Reading a Nanobody Interface on the Copper Chaperone PCu(A)C

The target is the copper chaperone PCu(A)C from Sphingomonas, shown here as a sequence that may be one domain of the protein. Proteins of this family carry copper to the site where cytochrome oxidase is assembled. Every structure and every outcome described below is computed, and none has been measured in a laboratory.

Target sequence: MTCASLLPSTGGLPRVRRRPMPTIRRTLPALLAALLAAGCGPKPGTVAVEQAWTRETAPGQSMAAVYFTISNDGAEDRLLAPTVVAPAGARASLHTGSMAGGVMRMRPAADGIAVPEGTTRLAPGGAHVMIEGLPGPLKAGGQLRLQLRFRVAGTRAVSVPVLPAGSAGPAA

The binder sits on a surface built mostly from strands. One stretch runs T83, V84, V85, A86 and continues into a loop, P87, A88, G89. Beside it lie Q143, R145 and Q147, then T155, R156, A157 and S159. R149 is close by. The surface therefore mixes small nonpolar residues, polar side chains, exposed backbone and positively charged arginines.

The binder is a nanobody, a single antibody domain that makes contact mainly through three loops, CDR1, CDR2 and CDR3. Residues are numbered sequentially along each chain.

Starting binder sequence: EVKLVESGGGLVQPGGSLRLSCAASGSIFSFEAVGWYRQTPGKQRDLVADITDNDEPWYGDSVKGRFTISRDNTKNTVYLQMNSLKPEDTAVYYCYGVRNNGKNYWGQGTQVTVSS

Here is the predicted structure of the unmutated complex.
């Protein structure tokens, strides 16, 4: 019944208390309960989206790929269908990609993209948000506005800068 | 059918203020985001500000610090408070909303003119 170690040996904490008075007054060896671990499962976490970017498009190009990094400091989440807030008229979808034999293969991610605790990168050559139906070219210095949806964390509005063609990502 | 209706445009002196309103009608649905574009003669519409359904505002660099977007879900209305107006803010302002993963709605536009 017990989730193991309800409490780690305190890794948690913090700040402890500052009563370091070593004390002979301490009478109970309460530390033995530390293995009674606290929560049985991960808590829903905070998700943040960072380092978003896309490249400017060539004349006549109506599609673009958007990349970013997701940090998740809690329970596993899932990135679901995004919405393009701007430019008006464009649509967004999730895709996964892989390289096989030097050829990029992209597949729609209808069930979303898993976002485990830690860092998840959407980068060239891998998963990305595909933008379709661009009403005009994306020019360096401009930006897109997206709303990303996470199954647990809810929505996140993201500004996506448009970088010059050939860029490998934002500078820092 | 959902319609967006703007109001509040007009003529104002530089340094003045205006408040634009965008009311949604005909539907009980909240937009995933609602915002304002503006268009000056001879240019494409530029995004000015938006606000998402969790009330996160965003502003373009040229208006940041001067404009404030807000949302009143009980009135189905989004407001754009425009302070410290400059002649370059002169434009037709369009309310814009997006629902259901990309369905797009536009208002008719309201003229804002900043001139002495």
């Amino acid at each position: 019944m017990t989730c193991a170690s309800l409490l780690p040996s305190t890794g948690g904490l913090p700040r402890v208390r500052r009563r370091p008075m070593p004390t002979i007054r301490r009478t109970l060896p309460a530390l033995l309960a530390a293995l009674l671990a606290a929560g049985c499962g991960p808590k829903p976490g905070t998700v943040a989206v960072e380092q978003a970017w896309t490249r400017e498009t060539a004349p006549g190009q109506s599609m673009a790929a958007v990349y970013f990094t997701i940090s998740n400091d809690g329970a596993e989440d899932r990135l679901l269908a995004p919405t393009v807030v701007a430019p008006a008229g464009a649509r967004a979808s999730l895709h996964t990609g892989s390289m096989a034999g030097g050829v990029m293969r992209m597949r729609p991610a209808a069930d979303g993209i898993a976002v485990p605790e830690g860092t998840t990168r959407l980068a060239p050559g891998g998963a990305h948000v595909m933008i379709e139906g661009l009403p005009g070219p994306l020019k360096a210095g401009g930006q897109l506005r997206l709303q990303l949806r996470f199954r647990v964390a809810g929505t996140r509005a993201v500004s996506v800068p448009v970088l010059p063609a050939g860029s490998a990502g934002p500078a820092a | 059918e959902v319609k967006l209706v703007e109001s509040g445009g007009g003529l104002v002196q530089p340094g003045g203020s205006l408040r634009l309103s965008c009311a949604a009608s005909g539907s009980i649905f909240s937009f995933e985001a609602v915002g304002w574009y503006r268009q000056t003669p001879g240019k494409q519409r530029d995004l000015v500000a938006d606000i998402t359904d969790n009330d996160e505002p965003w502003y373009g660099d040229s208006v940041k610090g001067r404009f404030t977007i807000s949302r009143d879900n009980t009135k189905n209305t989004v407001y754009l408070q425009m302070n410290s107006l400059k002649p370059e803010d002169t434009a037709v302002y369009y309310c814009y909303g997006v629902r259901n993963n990309g369905k797009n709605y536009w208002g008719q536009g309201t003229q804002v003119t900043v001139s002495s």

In the starting model, CDR1 places E32 against the target's T83, with a salt bridge to R149, and A33 against V85. In CDR2, D50 forms a salt bridge with R145 and packs on V85, while T52 and D53 meet Q147. N54 hydrogen-bonds to T155, E56 to the backbone of A157, and W58 covers Q143 and R145 and hydrogen-bonds to S159. In CDR3, Y96 packs on A88 and hydrogen-bonds to the backbone of V85, and V98 lies on T83. Three framework residues, Y37, L47 and W106, touch A86 and A88. Each variant below is compared with the parent, meaning the best design so far.

The first variant carries three replacements: T to R at position 52 and D to S at position 53, both in CDR2, and Y to D at position 96 in CDR3. It is computed to be strongly unfavorable, so the parent is unchanged. In the parent, T52 and D53 meet Q147 and Y96 holds V85 and A88. The variant has no reliably modelled position on the target, so its own contacts cannot be read. One possible factor is charge, since R52 adds a positive side chain near a surface that already holds R145 and R156.

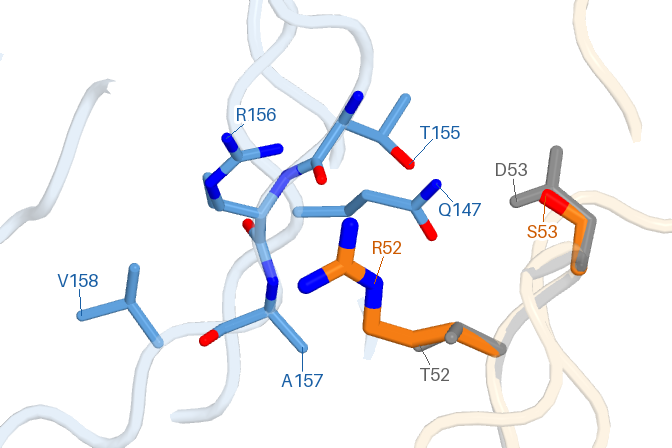
Close-up of T52R and D53S, with the old side chains gray, the new ones orange and target residues including Q147, T155 and A157 blue, the variant being laid onto the earlier design's pose. These views use one predicted model apiece and draw its polar contacts as dashes; the text follows the consensus of the predictions, so the two can differ.

Next comes a single replacement, Y to R at position 96 in CDR3. It comes out clearly ahead in the prediction, and R96 is carried forward. The new side chain keeps both of the old contacts, the hydrogen bond to the backbone of V85 and the packing on A88. Elsewhere, Y37 loses its hydrogen bond to A88, L47 its packing on A86 and D50 its packing on V85. The listed contacts thus do not explain the gain.

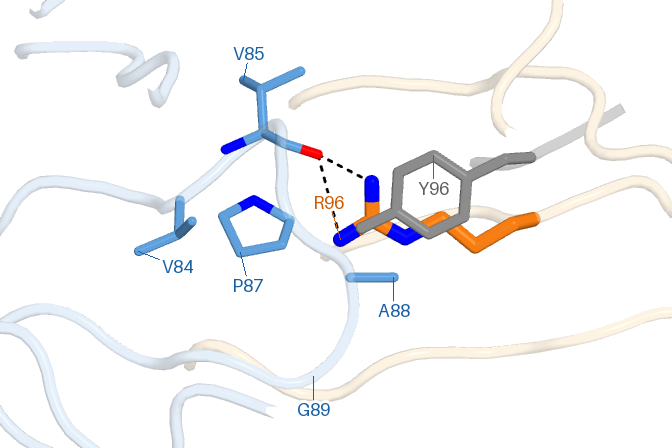
Close-up of Y96R beside target residues V85, A88 and their neighbors.

With R96 in the parent, another variant combines E to Y at position 32 in CDR1 with V to I at position 98 and N to Q at position 104, both in CDR3. It is predicted to be severely damaging and is not kept. In the parent, E32 pairs with R149 and rests on T83, V98 also covers T83, and N104 makes only slight contact with A88 and G89. The variant's placement is too uncertain to show what replaces these contacts, and the three changes cannot be separated.

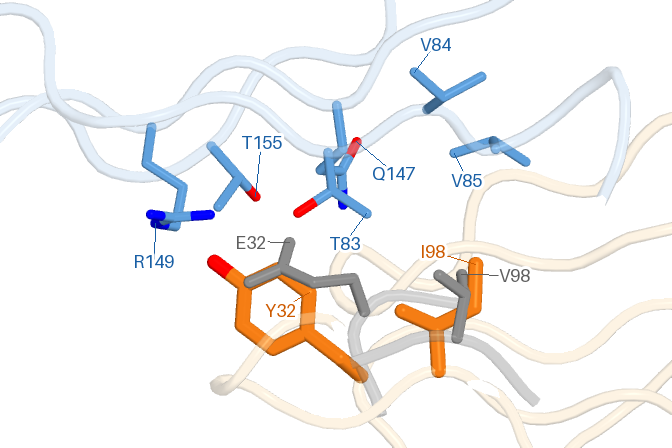
Close-up of E32Y and V98I near target residues T83, Q147 and R149, with the variant laid onto the earlier design's pose.

Two CDR2 replacements follow together: N to D at position 54 and E to D at position 56. The pair is computed to be strongly unfavorable, and the parent stands. Yet D54 keeps the hydrogen bond to T155, and D56 packs on A157, where E56 had made only marginal contact. Nothing in these contacts accounts for so large a loss.

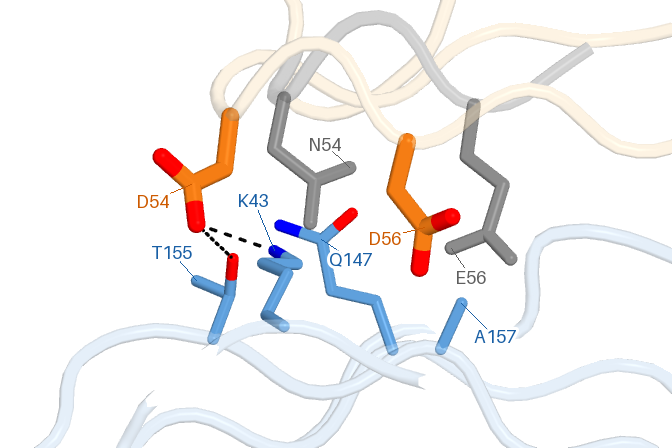
Close-up of N54D and E56D near target residues Q147, T155 and A157.

The following variant joins E to D at position 56 with W to G at position 58, again in CDR2. It comes out behind in the prediction, though not drastically, and the parent remains. D56 gains a salt bridge with R145, a hydrogen bond from its own backbone to R145, and packing on A157. Y37 and D50 also pick up contacts. Against this, W58 had packed on R145, and G58 hardly meets it. The likely cost is the missing aromatic side chain, which glycine cannot replace.

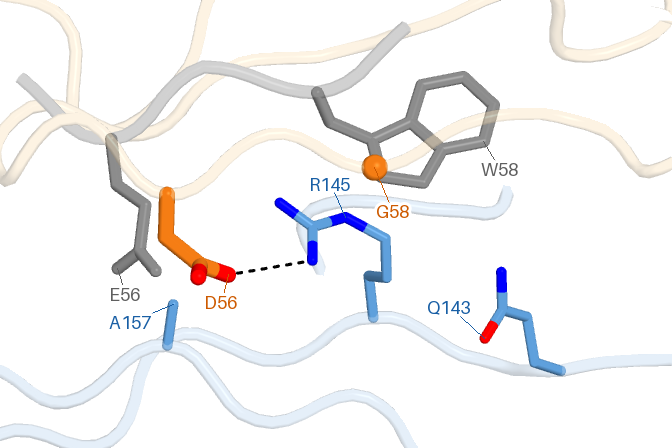
Close-up of E56D and W58G near target residues Q143, R145 and A157.

W to G at position 58 appears again, this time with N to D at position 101 in CDR3. This combination is predicted to be badly damaging and is set aside. W58 packs on R145 in the parent, whereas N101 has no lasting contact with the target. The variant cannot be placed with confidence. Losing the large tryptophan side chain may contribute, but the effect of D101 is not isolated.

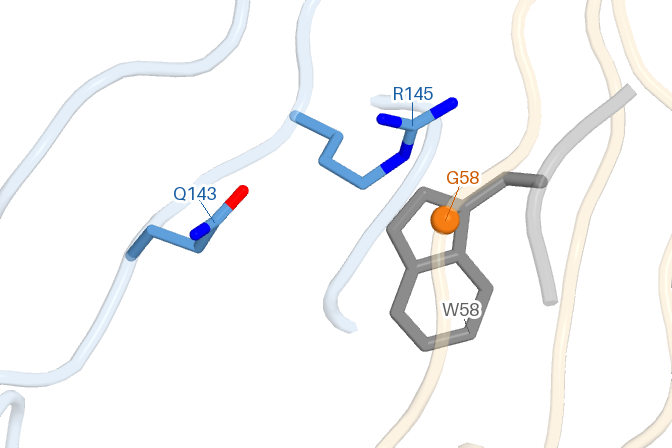
Close-up of W58G near target residues Q143 and R145.

Three CDR3 replacements come next: R to K at position 96, V to I at position 98 and G to A at position 102. Together they are computed to be strongly unfavorable, so the parent keeps R96, V98 and G102. R96 holds V85 and A88, V98 rests on T83, and G102 has no steady contact. The changes look mild, since lysine preserves the positive charge and isoleucine is only slightly larger than valine. With no dependable pose, the contacts offer no explanation.

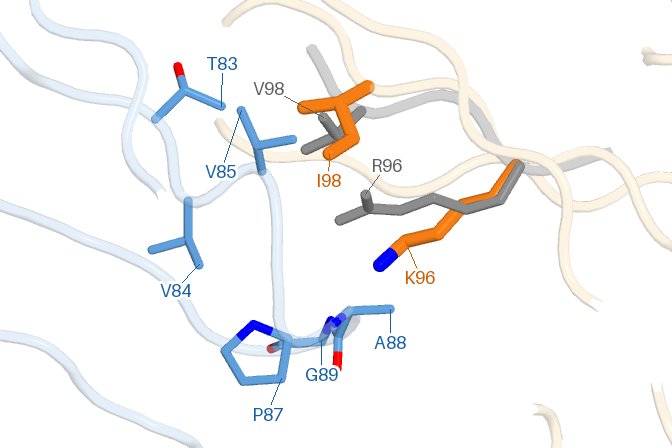
Close-up of R96K and V98I near target residues T83, V85 and A88, with the variant laid onto the earlier design's pose.

Another triple variant has E to T at position 32 in CDR1, with R to F at position 96 and N to S at position 100 in CDR3. It is predicted to be clearly advantageous, and all three replacements enter the parent. T32 gives up the salt bridge with R149 and the packing on T83, and meets Q147 instead, with hydrogen bonds from both its side chain and its backbone. F96 loses the hydrogen bond to V85 but packs on V85 and A88. S100 gains a backbone hydrogen bond to T83. Y37 and L47 regain contacts, while T52, D53 and N54 lose some. A nonpolar aromatic ring plausibly suits V85 and A88, though the credit cannot be divided among the three.

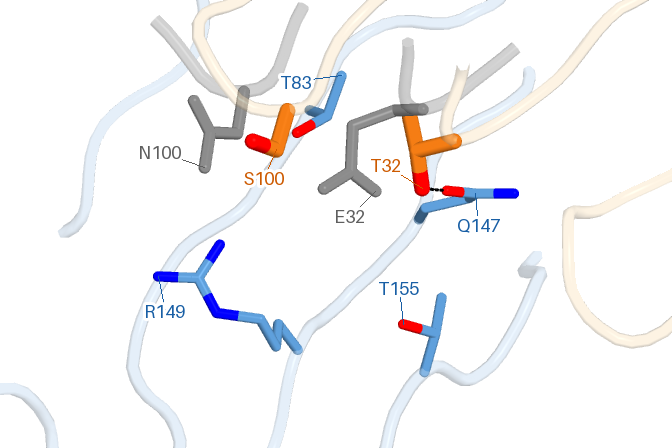
Close-up of E32T and N100S near target residues T83, Q147 and R149.

From this new parent, a variant takes A to Y at position 33 in CDR1, D to E at position 50 and N to D at position 54, the last two in CDR2. It falls far behind in the prediction, and the parent is retained. A33 packs on V85, D50 pairs with R145, and N54 only brushes T155. No trustworthy pose emerges for the variant. Tyrosine is far bulkier than alanine and may crowd the space beside V85.

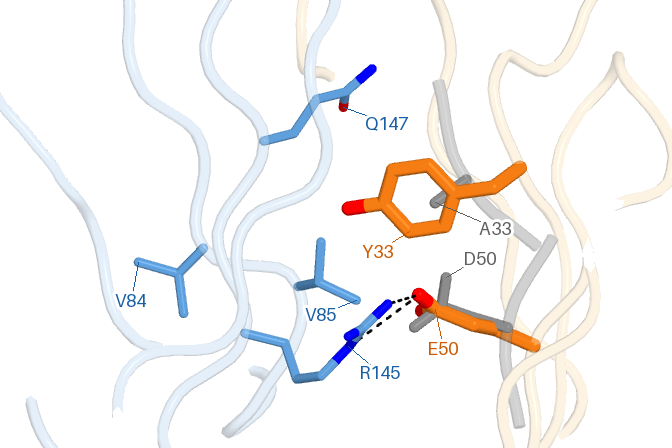
Close-up of A33Y and D50E near target residues V85, R145 and Q147.

W to G at position 58 now occurs alone. It is computed to be unfavorable, and W58 stays. The parent's tryptophan packs on R145 and hydrogen-bonds to S159, while G58 scarcely reaches R145. New contacts from T52, D53 and E56 do not make up for this. Here the loss belongs to position 58 itself, and the probable reason is that glycine has no side chain to cover the arginine.

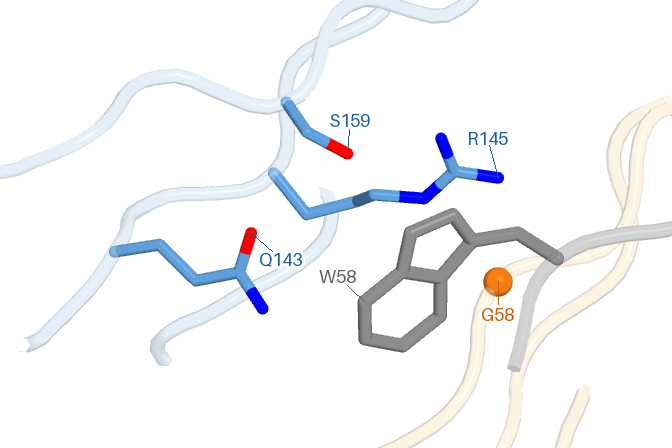
Close-up of W58G near target residues Q143, R145 and S159.

A paired variant has T to N at position 52 in CDR2 and R to K at position 99 in CDR3. It comes out ahead in the prediction by a clear margin, so N52 and K99 join the parent. T52 had made only faint contact with Q147 and A157, whereas N52 hydrogen-bonds to Q147 and packs on Q147 and T155. K99, like R99, only grazes T83. D53 also gains a hydrogen bond to T155, while T32 loses its hydrogen bonds to Q147. Asparagine's polar side chain may well suit Q147, but the lysine's share is unresolved.

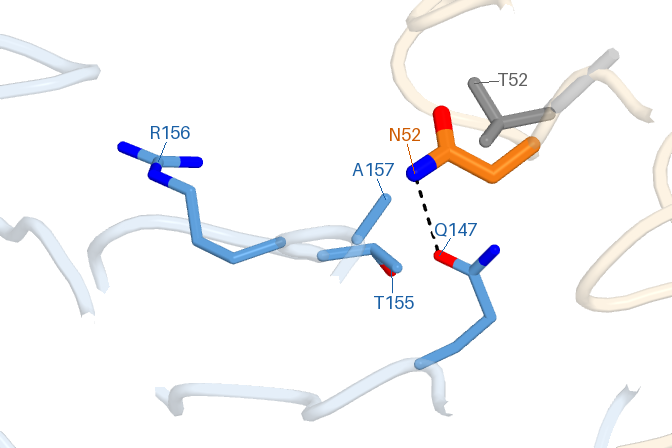
Close-up of T52N near target residues Q147, T155 and A157.

The next variant has one replacement, E to V at position 56. It is predicted to be damaging, and E56 remains. The glutamate side chain hydrogen-bonds to the backbone of A157; V56 has no steady contact with the target. D50 gains a hydrogen bond to Q147, without rescuing the variant. The simplest inference is that valine's nonpolar side chain cannot form the lost hydrogen bond.

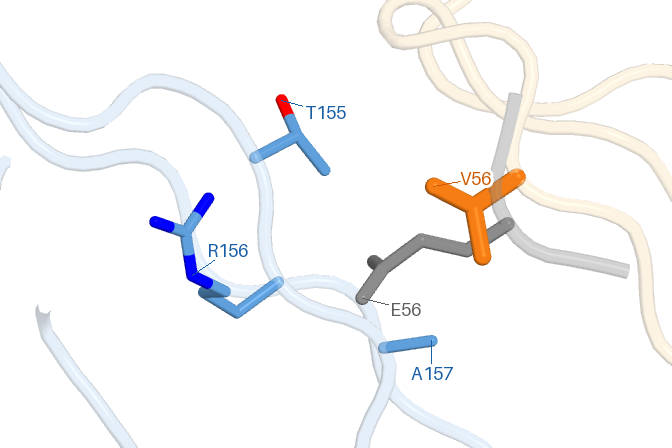
Close-up of E56V near target residues T155, R156 and A157.

N to Y at position 52 is then paired with N to D at position 54. The result is computed to be strongly unfavorable, and both asparagines stay. Y52 makes many contacts, packing on V85, R145, L146, Q147 and A157 and hydrogen-bonding to the backbone of L146. D54, however, loses the hydrogen bond that N54 makes to the backbone of T155. That loss may matter, but the pair leaves its weight unknown. More contact at one position does not guarantee a better prediction.

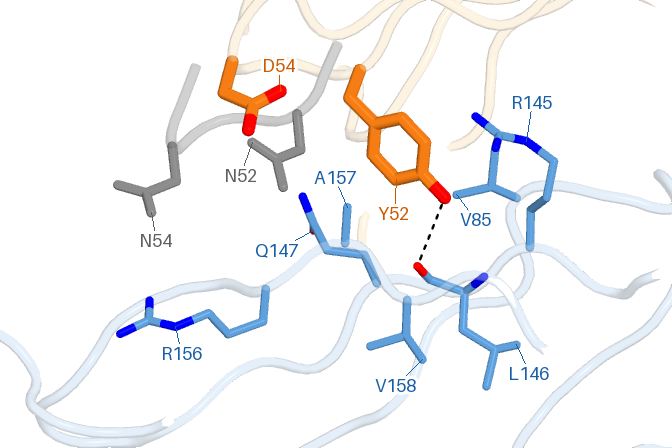
Close-up of N52Y and N54D near target residues V85, L146, Q147 and A157.

Now T to D at position 32 in CDR1 is combined with D to E at position 50 and N to Y at position 54 in CDR2. This variant is predicted to be highly damaging and is dropped. The whole binder settles differently on the target. D32 makes little contact, E50 pairs with R149 rather than R145 and also meets T155, and Y54 packs on V85 instead of bonding to T155. Glutamate keeps the negative charge but is longer than aspartate, which may help explain the change of partner.

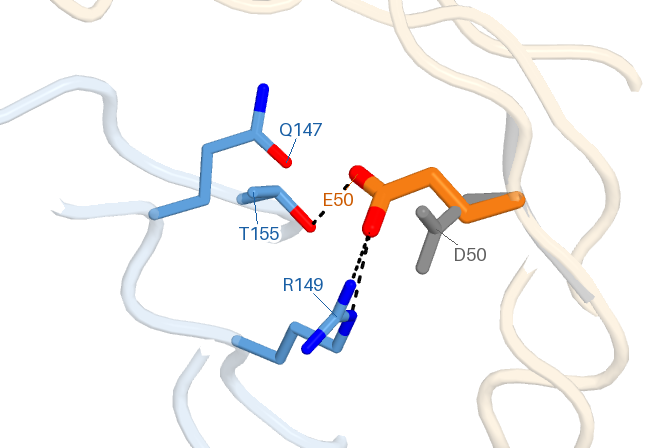
Close-up of D50E near target residues Q147, R149 and T155, with the old binder laid onto the new pose.

Another pair is N to L at position 52 and N to D at position 101. It comes out behind in the prediction, and the parent is unchanged. L52 packs on Q147, T155 and A157 but loses the hydrogen bond to Q147, and E56 loses its bond to A157. Neither N101 nor D101 holds a steady contact. Leucine's inability to hydrogen-bond through its side chain is a plausible cause, though D101 is not ruled out.

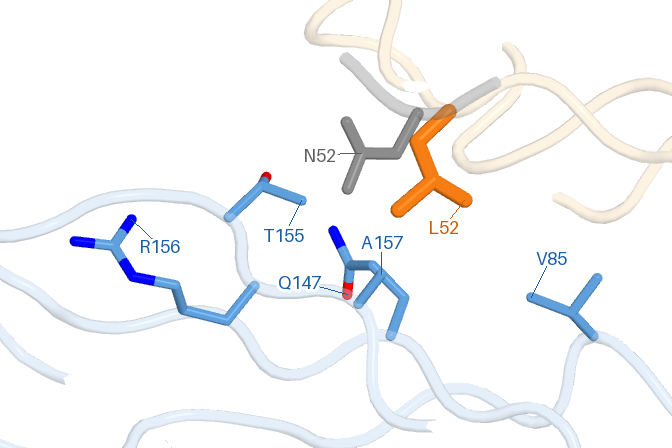
Close-up of N52L near target residues V85, Q147, T155 and A157.

Three CDR2 positions then change at once: N to H at 52, D to A at 53 and E to H at 56. The combination is computed to be very unfavorable, and none of it is adopted. The parent's three side chains hydrogen-bond to Q147, T155 and the backbone of A157 in turn. The variant has no confident placement. Alanine at least cannot repeat the bond from D53, but the separate effects are hidden.

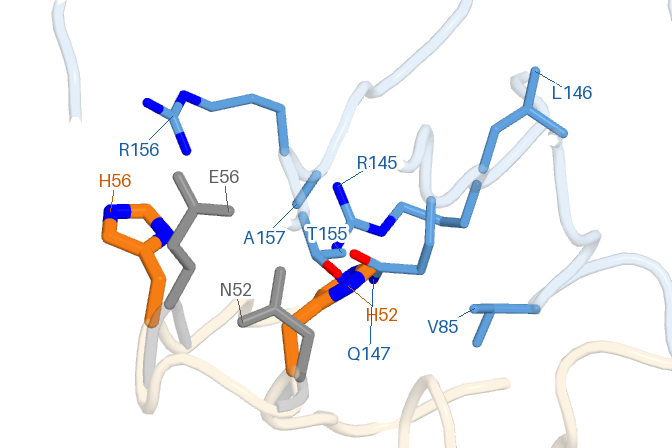
Close-up of N52H and E56H near target residues Q147, T155 and A157, with the variant laid onto the earlier design's pose.

A single replacement follows, D to Q at position 50. It is predicted to be severely damaging, and D50 is kept. D50 packs on V85 and forms a salt bridge with R145. In the variant the binder shifts to a different pose, where Q50 packs on A86, P87 and A88 and hydrogen-bonds to the backbone of V85 and A88. Glutamine is polar but uncharged, so it cannot form the salt bridge, a likely reason for the loss.

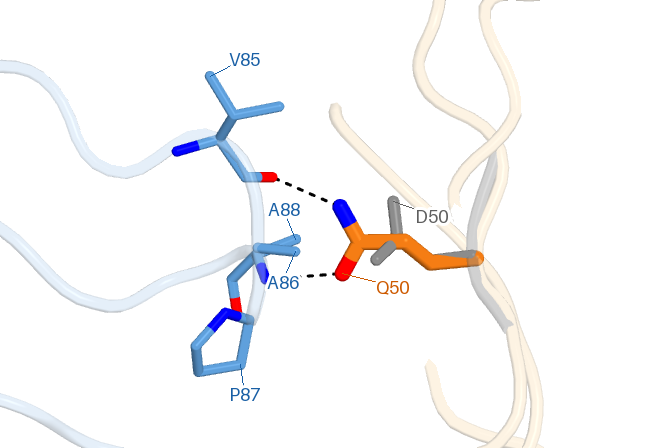
Close-up of D50Q near target residues V85, A86, P87 and A88, with the old binder laid onto the new pose.

The best design overall is therefore the parent that gained N52 and K99. It differs from the start by T32, N52, F96, K99 and S100, and is predicted to be far better than the starting binder.

Final binder sequence: EVKLVESGGGLVQPGGSLRLSCAASGSIFSFTAVGWYRQTPGKQRDLVADINDNDEPWYGDSVKGRFTISRDNTKNTVYLQMNSLKPEDTAVYYCFGVKSNGKNYWGQGTQVTVSS

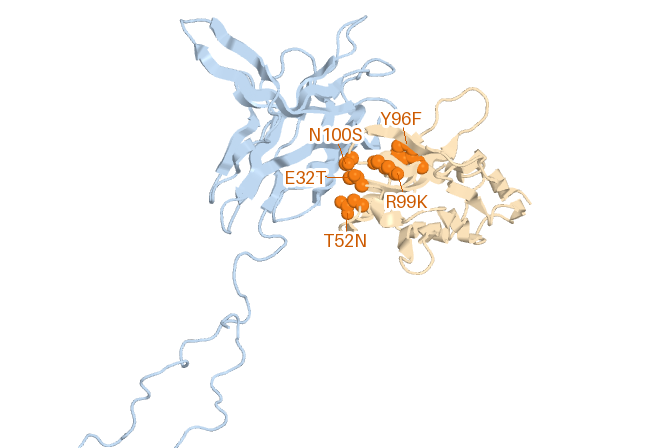
The whole final complex, with the target pale blue, the binder pale orange and the side chains that differ from the start shown as orange spheres.

What does this target want from a binder? The predictions speak most clearly where a replacement stood alone. They favor aspartate at position 50, facing R145 and V85; uncharged glutamine is strongly disfavored, and longer glutamate appears only in poor combinations. They favor tryptophan at 58, a broad aromatic side chain over R145, and glutamate at 56, whose side chain bonds to the backbone of A157. Glycine at 58 and valine at 56 are best avoided.

Other lessons are less certain because the edits came together. Position 96 needs a side chain that reaches V85 and A88: arginine alone improves on tyrosine, and phenylalanine belongs to a better combination still. Asparagine at 52 suits Q147 and T155, while tyrosine, leucine and histidine there all occur in weaker variants. Asparagine at 54 and aspartate at 53 both serve T155, and every variant that changes either one falls behind. Threonine at 32 and small alanine at 33 fit beside Q147, and valine at 98 covers T83. Overall, the predictions favor a negative charge opposite R145, polar side chains along Q147, T155 and A157, and a nonpolar ring over V85 and A88. They also caution against judging a replacement by how many contacts it adds.